Q: How does a binder grip a site where exposed hydrophobic side chains on β-strands lie among charged ones? The target is a DUF4911 domain-containing protein from Carboxydocella, and the binder is a nanobody.

Target: MAKRYRGQGGVSTVRPGGHPEEVFLKIKIAPGCIRYLKNILEGYEHLAFMVPLNGREGIVALHTTSSLKNNLIAVLENLPFPVVFLYD

Starting nanobody: QVQLQESGGGLVQAGGSLRLSCAASGTIDNIVFTGWYRQAPGKERELVAGIIESGSTNYADSVKGRFTISRDNAKNTVYLQMNSLKPEDTAVYYCAVLRLEDESSYRLRYYWGQGTQVTVSS

In silico complex, binder last:
């Protein structure tokens, strides 16, 4: 699980409302499907933003939030092409 | 190691404009994403605008049509042009980059600037 912030000494670092964890979900898809996935995600304006990591191998990161991560996974699992989830 | 220096914040009247700058230095190869985030008192930090290496951009709904992110590769600097500013845009604005630290495992790491205050008066 990605770590974003931890508290530090001195002044309270209780960020008002907390720090929502920014998450990247790494996936592998067929390289020819990258543009198609990008277009699909643009239809879900708030869901995710694609960050290519290796276009030749179809490796991308999807920038989302902790609150939307499960929704993003559901969309990816219902795509008309295979998606391989990559873990660290 | 990436160091980020923000500048361009300040006090401005509603309807005015500011341009924020984020200059990157250090190990700046393999930056795959640069983003402007903001955090207002009592609120969570939010992504305002982002840009990837290809030049594709992403914006929060609250700023679409008013803010523009752009990049000057010669200066290793990313800008946020903020037009038609509103009091609700008042926040500390942070520049962040996401660097691909290890291509074999695709390990990613954020680097953050110190933040710059933007205050929009009515």
């Amino acid at each position: 699980m990605a770590k974003r912030y931890r508290g530090q000494g001195g002044v309270s670092t209780v960020r008002p409302g907390g720090h929502p964890e920014e998450v990247f979900l790494k996936i592998k898809i067929a390289p020819g499907c990258i543009r198609y996935l990008k277009n699909i995600l643009e239809g879900y304006e708030h869901l995710a933003f694609m960050v290519p990591l290796n276009g030749r191998e179809g490796i991308v990161a999807l920038h989302t939030t902790s609150s939307l991560k499960n929704n993003l996974i559901a969309v990816l699992e219902n795509l008309p092409f295979p998606v391989v989830f990559l873990y660290d | 190691q990436v160091q980020l220096q923000e500048s361009g914040g300040g006090l401005v009247q509603a309807g005015g404009s500011l341009r924020l700058s984020c200059a990157a230095s250090g190990t700046i190869d393999n930056i795959v994403f640069t983003g402007w985030y903001r955090q207002a008192p009592g609120k969570e930090r939010e992504l305002v605008a982002g840009i990837i290496e290809s030049g594709s951009t992403n914006y929060a709904d609250s700023v679409k049509g008013r803010f523009t992110i752009s990049r000057d590769n010669a200066k290793n600097t990313v800008y946020l042009q903020m037009n038609s500013l509103k009091p609700e845009d008042t926040a500390v604005y942070y520049c962040a980059v996401l660097r691909l630290e290890d291509e074999s495992s695709y390990r990613l790491r954020y680097y953050w600037g110190q933040g710059t205050q933007v205050t929009v008066s009515s």

A: It has to cover the greasy surface without stranding charges away from water. Every structure and outcome here comes from computation, with nothing measured in a lab. Numbering runs sequentially along each chain, not by an antibody scheme. Swaps are always in the binder, and each candidate is compared with the best design so far, the reference.

Q: The first candidate has F33W and L98P. In CDR1, Phe33 rests on target Phe49, Val51 and His63; in CDR3, Leu98 meets target Phe24. What do these swaps do to the complex's predicted strength?

A: They weaken it greatly, and no reliable pose emerges. Tryptophan may crowd the strands, or proline may distort CDR3.

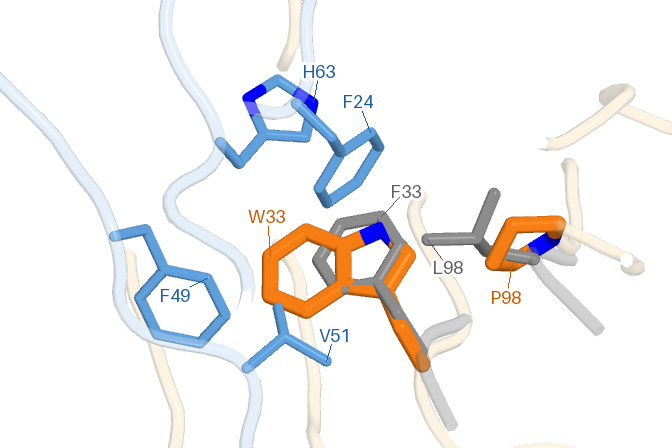
F33W and L98P on the reference pose near target Phe24, Phe49, Val51 and His63, with old side chains gray, new ones orange and target residues blue. The close-ups each come from a single predicted structure, whose polar contacts are dashed; the text follows the consensus of the predictions, so the two can differ.

Q: Next come I52L, L98G and Y106F. CDR2's Ile52 touches target Val51 and Pro52. CDR3's Tyr106 lies against target Leu53, Asn54 and Ile59, with a hydrogen bond to Asn54 and a backbone one to Lys26. Is this a predicted improvement?

A: No, a large step backward, with no dependable structure. Glycine removes the side chain that met target Phe24 and phenylalanine lacks tyrosine's hydroxyl; either could matter.

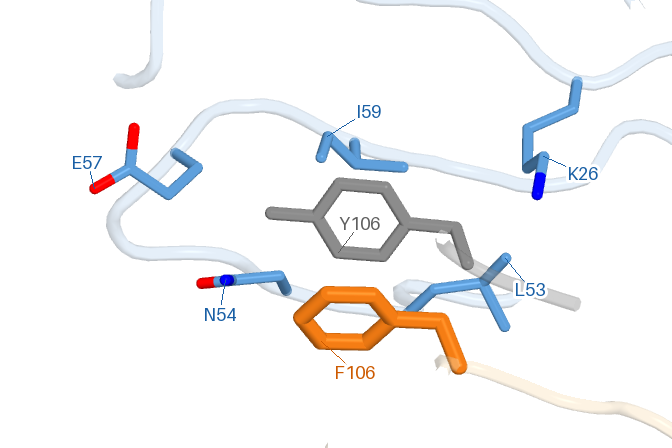
Y106F beside target Lys26, Leu53, Asn54 and Ile59.

Q: Are F33L and I52W, both at positions touching target Val51, deleterious to predicted binding?

A: Yes, severely. The contacts are unresolved, but shrinking one side chain while enlarging the other may spoil their shared fit.

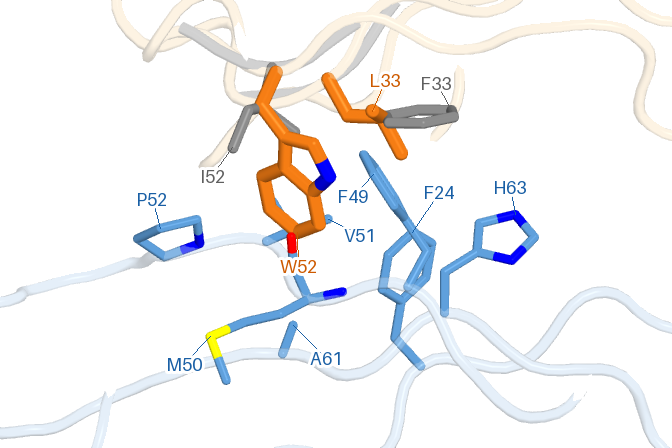
F33L and I52W on the reference pose, near target Phe49, Val51 and Pro52.

Q: Take L100Y, S105H and L108M in CDR3. Leu100 grazes target Leu53, Ser105 has a backbone hydrogen bond with target Lys26, and Leu108 covers both and Phe24. Characterise the computed effect.

A: Very unfavourable: the binder cannot be placed with confidence. The added rings might reshape the loop, though no swap is isolated.

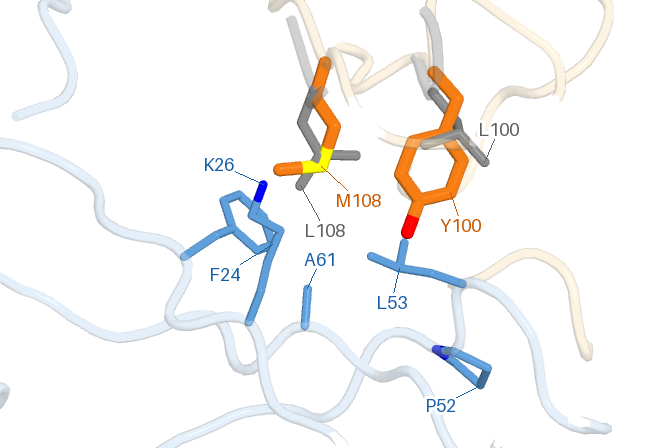
L108M and L100Y on the reference pose, near target Phe24, Lys26 and Leu53.

Q: F33Q, L98D and Y106E change residues lying on target Phe49, Phe24 and Ile59, respectively. Is this candidate expected to bind more strongly than the reference?

A: No, far more weakly, and without a trustworthy pose. Burying polar or charged groups against hydrophobic partners probably costs hydration and returns little.

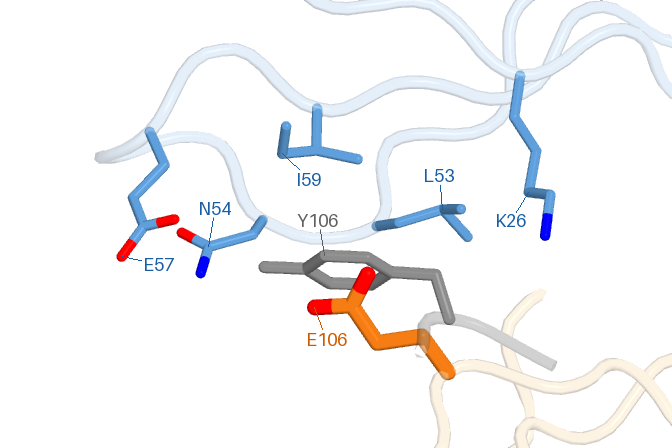
Y106E on the reference pose, near target Lys26, Asn54, Glu57 and Ile59.

Q: Consider S56R and S105R. CDR2's Ser56 has no steady partner, while Ser105 has its backbone bond to target Lys26. What happens to the modelled strength?

A: Nothing notable, so the starting design remains the reference. Binder Arg56 forms a salt bridge with target Glu42 but sits near the like charge of target Lys38, and Arg105 only brushes target Lys26. The pose shifts, and framework Tyr37 leaves target Glu22. Gains and losses may cancel.

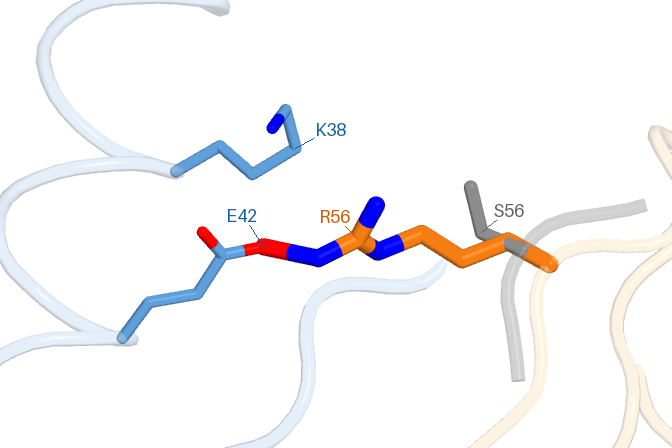
S56R with target Lys38 and Glu42.

Q: N58P, L98W and L100D alter CDR2's Asn58, which lies on target Phe49, and the leucines by target Phe24 and Leu53. Is an improvement predicted?

A: No, a major step backward, leaving no credible contacts to inspect. Proline could strain the backbone, tryptophan could be too bulky, and aspartate is a poor partner for leucine.

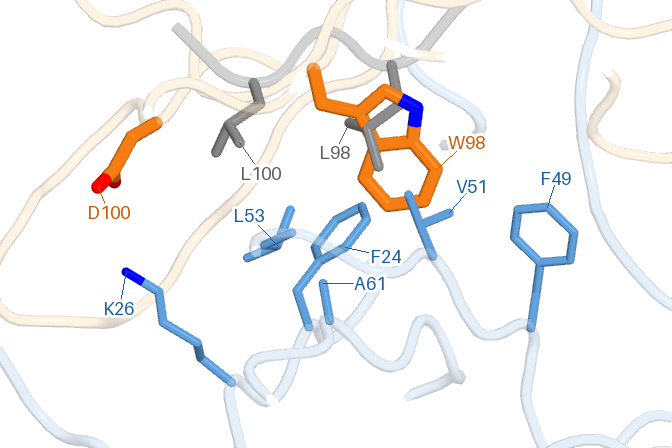
L98W and L100D near target Phe24, Lys26 and Leu53.

Q: Now V32F, N58K and Y106D. CDR1's Val32 nestles against target Val51 and Leu53; the other positions meet target Phe49 and Ile59. Is the set computed to be deleterious?

A: Yes, strongly, and the docking is uncertain. Aspartate cannot supply tyrosine's broad ring, and phenylalanine may overfill valine's space.

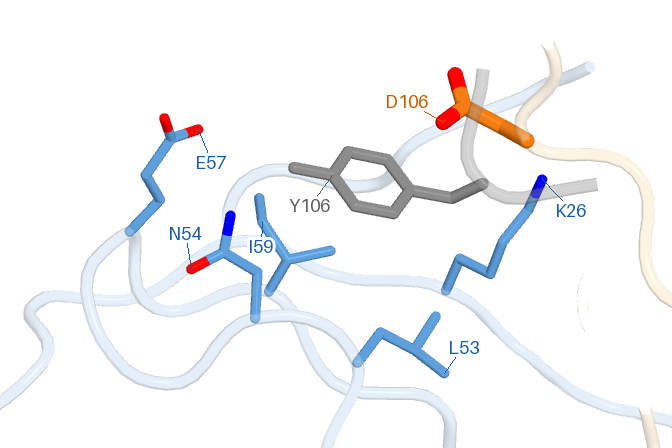
Y106D on the reference pose, near target Leu53, Asn54, Glu57 and Ile59.

Q: Characterise the predicted effect of I52W, L98Y and L108E, which replace the isoleucine on target Val51 and the leucines on target Phe24.

A: Unfavourable: binding suffers heavily, with no settled pose. Larger rings and a charge in a hydrophobic contact are all plausible causes.

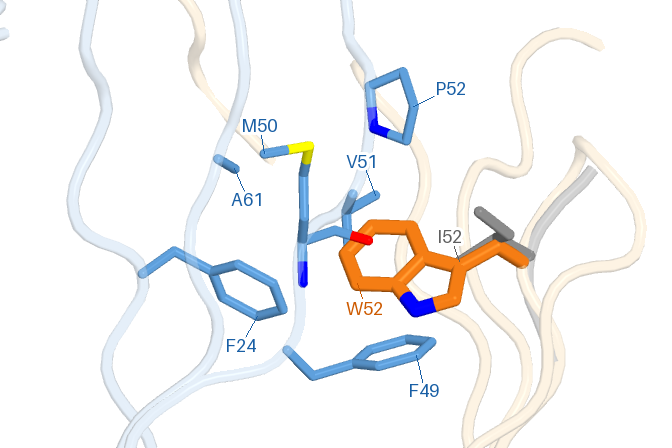
I52W on the reference pose, near target Phe49, Val51 and Pro52.

Q: V32M, L98K and S105T affect contacts with target Val51, Phe24 and Lys26, respectively. Is this modelled as a stronger binder?

A: No, much weaker, and its placement is unreliable. Lysine's charge beside target Phe24 is one suspect, but the other swaps cannot be cleared.

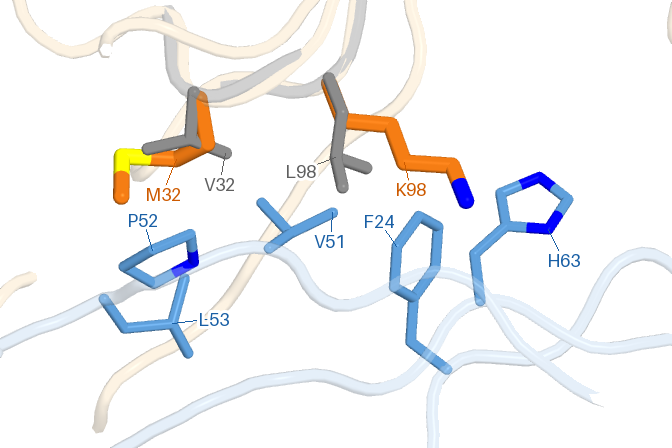
V32M and L98K on the reference pose, near target Phe24, Val51 and Leu53.

Q: In CDR2, I52V trims the residue on target Val51 and Pro52, and S54D changes one without a steady contact. What does that do to the predicted complex?

A: It strengthens it, and this candidate becomes the reference. Val52 sits on target Phe49 and Val51, while Asp54 skims target Lys38 and Pro52. A smaller branched side chain may seat better, or aspartate may weakly attract the lysine. The gain comes despite framework changes: Tyr37 loses its hydrogen bond to target His63, Arg45 leaves target His19, and Glu44 nears the like-charged target Glu21.

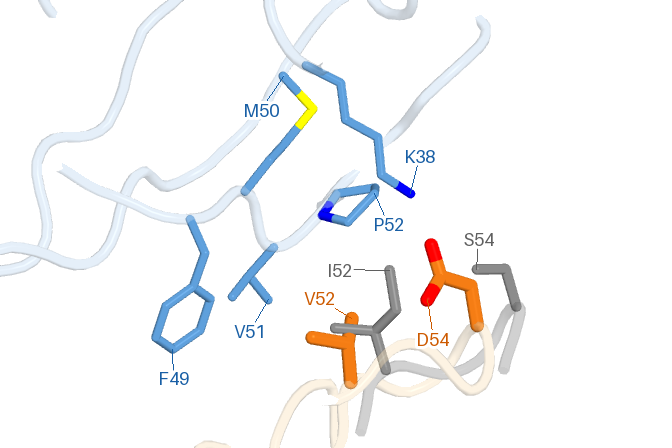
I52V and S54D with target Lys38, Phe49, Val51 and Pro52.

Q: Onto that go F33M, E103L and Y110L. Phe33 now touches target Phe49 and Val51; in CDR3, Glu103 has no steady partner and Tyr110 meets target Val14 and Phe24. Is this predicted to improve on the reference?

A: Yes, and all three swaps carry forward. Met33 keeps its predecessor's partners and reaches target Phe24, which Leu110 also touches. In the shifted pose, binder Tyr37 regains its bond to target His63, Val52 reaches target Pro52, and Leu47 moves from target Phe49 to His63. Flexible methionine may follow the surface better, though the credit cannot be divided. Leu103 makes no steady contact to explain any contribution.

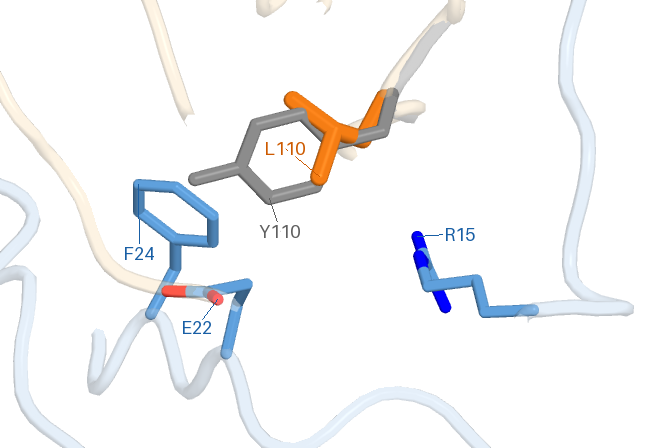
Y110L near target Arg15, Glu22 and Phe24, with the old binder laid onto the new pose.

Q: Next are S56G and N58F. Ser56 now hydrogen-bonds to target Lys38, and Asn58 rests on target Phe49. Is the pair deleterious in the prediction?

A: No, it is neutral, and the reference stays. The pose moves, with Phe58 against target Phe49 and Gly56 just reaching it. Aromatic contact might offset the lost hydrogen bond.

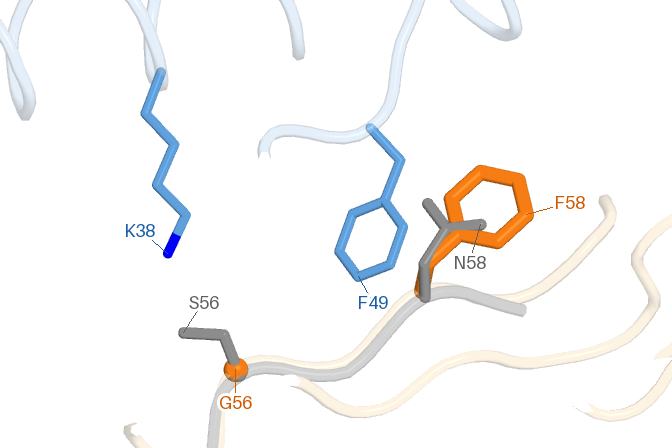
N58F and S56G with target Lys38 and Phe49.

Q: Take G50L, D54S and Y106F. CDR2's Gly50 and Asp54 lightly touch target Phe49 and Pro52, respectively, and Tyr106 still bonds to target Asn54. Characterise the expected effect on binding.

A: Sharply unfavourable, with no convincing pose. Leucine may not fit where glycine sits. Both candidates containing Y106F fare badly, which hints at a role for the hydroxyl without isolating it.

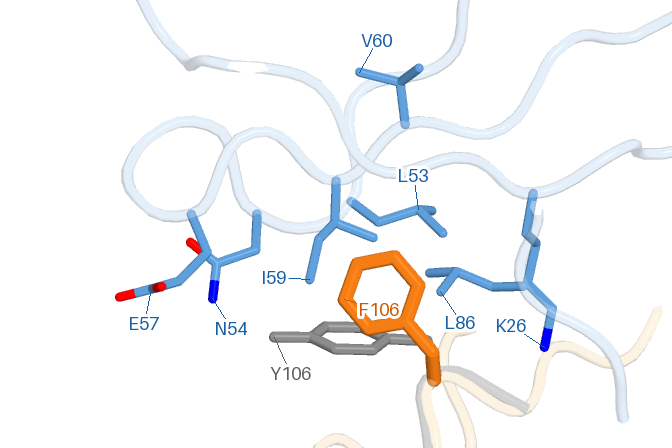
Y106F on the reference pose, near target Lys26, Leu53, Asn54 and Ile59.

Q: With I28T and L100I, CDR1's Ile28 lacks a steady contact and Leu100 grazes target Leu53. Is this candidate a stronger predicted binder?

A: No, equivalent, so neither swap is kept. The pose shifts and Ile100 settles against target Leu53, but that closer contact apparently adds little.

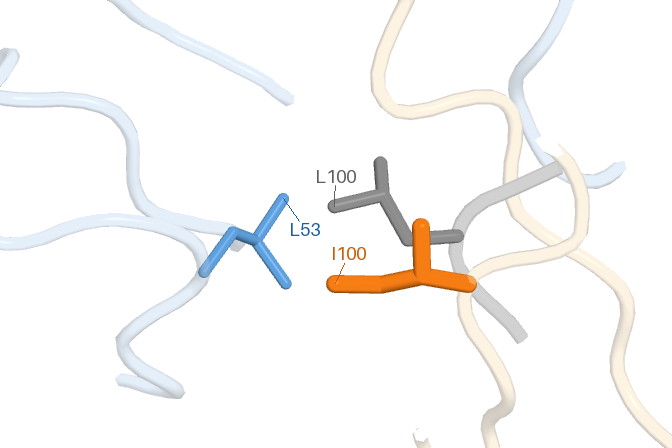
L100I beside target Leu53.

Q: V32A, N58F and S104R change the valine on target Val51 and Leu53, the asparagine on target Phe49, and a CDR3 serine without a steady partner. What do they do to the computed strength?

A: They weaken it. As the pose moves, Ala32 only brushes target Val51, Pro52 and Leu53, although binder Leu100 closes on that leucine. Phe58 touches target Phe49, and Arg104 finds no lasting partner. Since N58F also appears in a neutral candidate, losing valine's bulk is the likelier cause.

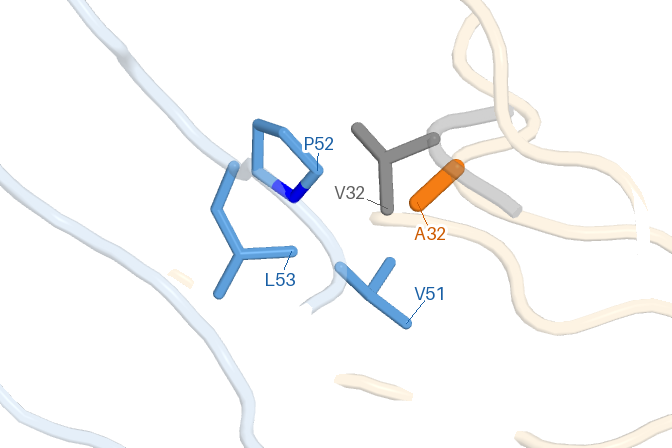
V32A with target Val51, Pro52 and Leu53.

Q: Which design is best overall?

A: The one carrying F33M, I52V, S54D, E103L and Y110L. Its predicted binding is far better than the start's, though its interface is modelled with only moderate confidence.

Its sequence: QVQLQESGGGLVQAGGSLRLSCAASGTIDNIVMTGWYRQAPGKERELVAGIVEDGSTNYADSVKGRFTISRDNAKNTVYLQMNSLKPEDTAVYYCAVLRLEDLSSYRLRLYWGQGTQVTVSS

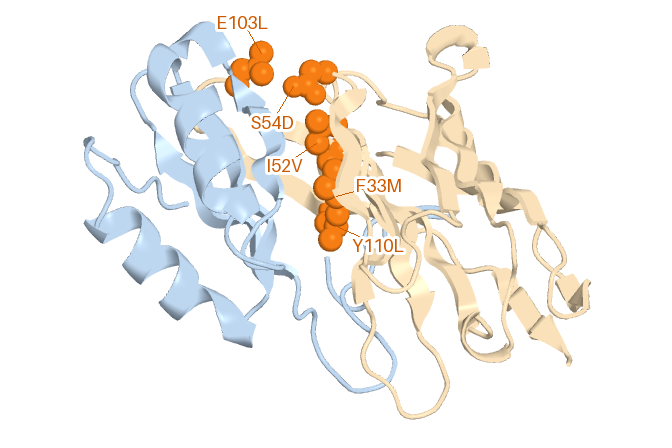
The whole final complex, with the target pale blue, the binder pale orange and side chains that differ from the start as orange spheres.

Q: What does this target want from a binder?

A: The predictions favour medium-sized hydrophobic side chains over the strands: binder Val32, Met33 and Val52 around target Val51, Leu98 and Leu110 on target Phe24, and Leu108 on target Lys26 and Leu53. They also favour keeping binder Tyr106, which combines ring contact with hydrogen bonding near target Asn54. Polar support comes from binder Tyr37, Ser56 and Asp61, bonding to target His63, Lys38 and His46, respectively, though Ser56 appears replaceable.

Because swaps always come in groups, the warnings are inferences. The predictions favour keeping binder Leu98, since every candidate replacing it fares far worse. They argue against tryptophan at binder positions 33 or 52, bulk at 50, resizing Val32, and acidic side chains at 106 or 108.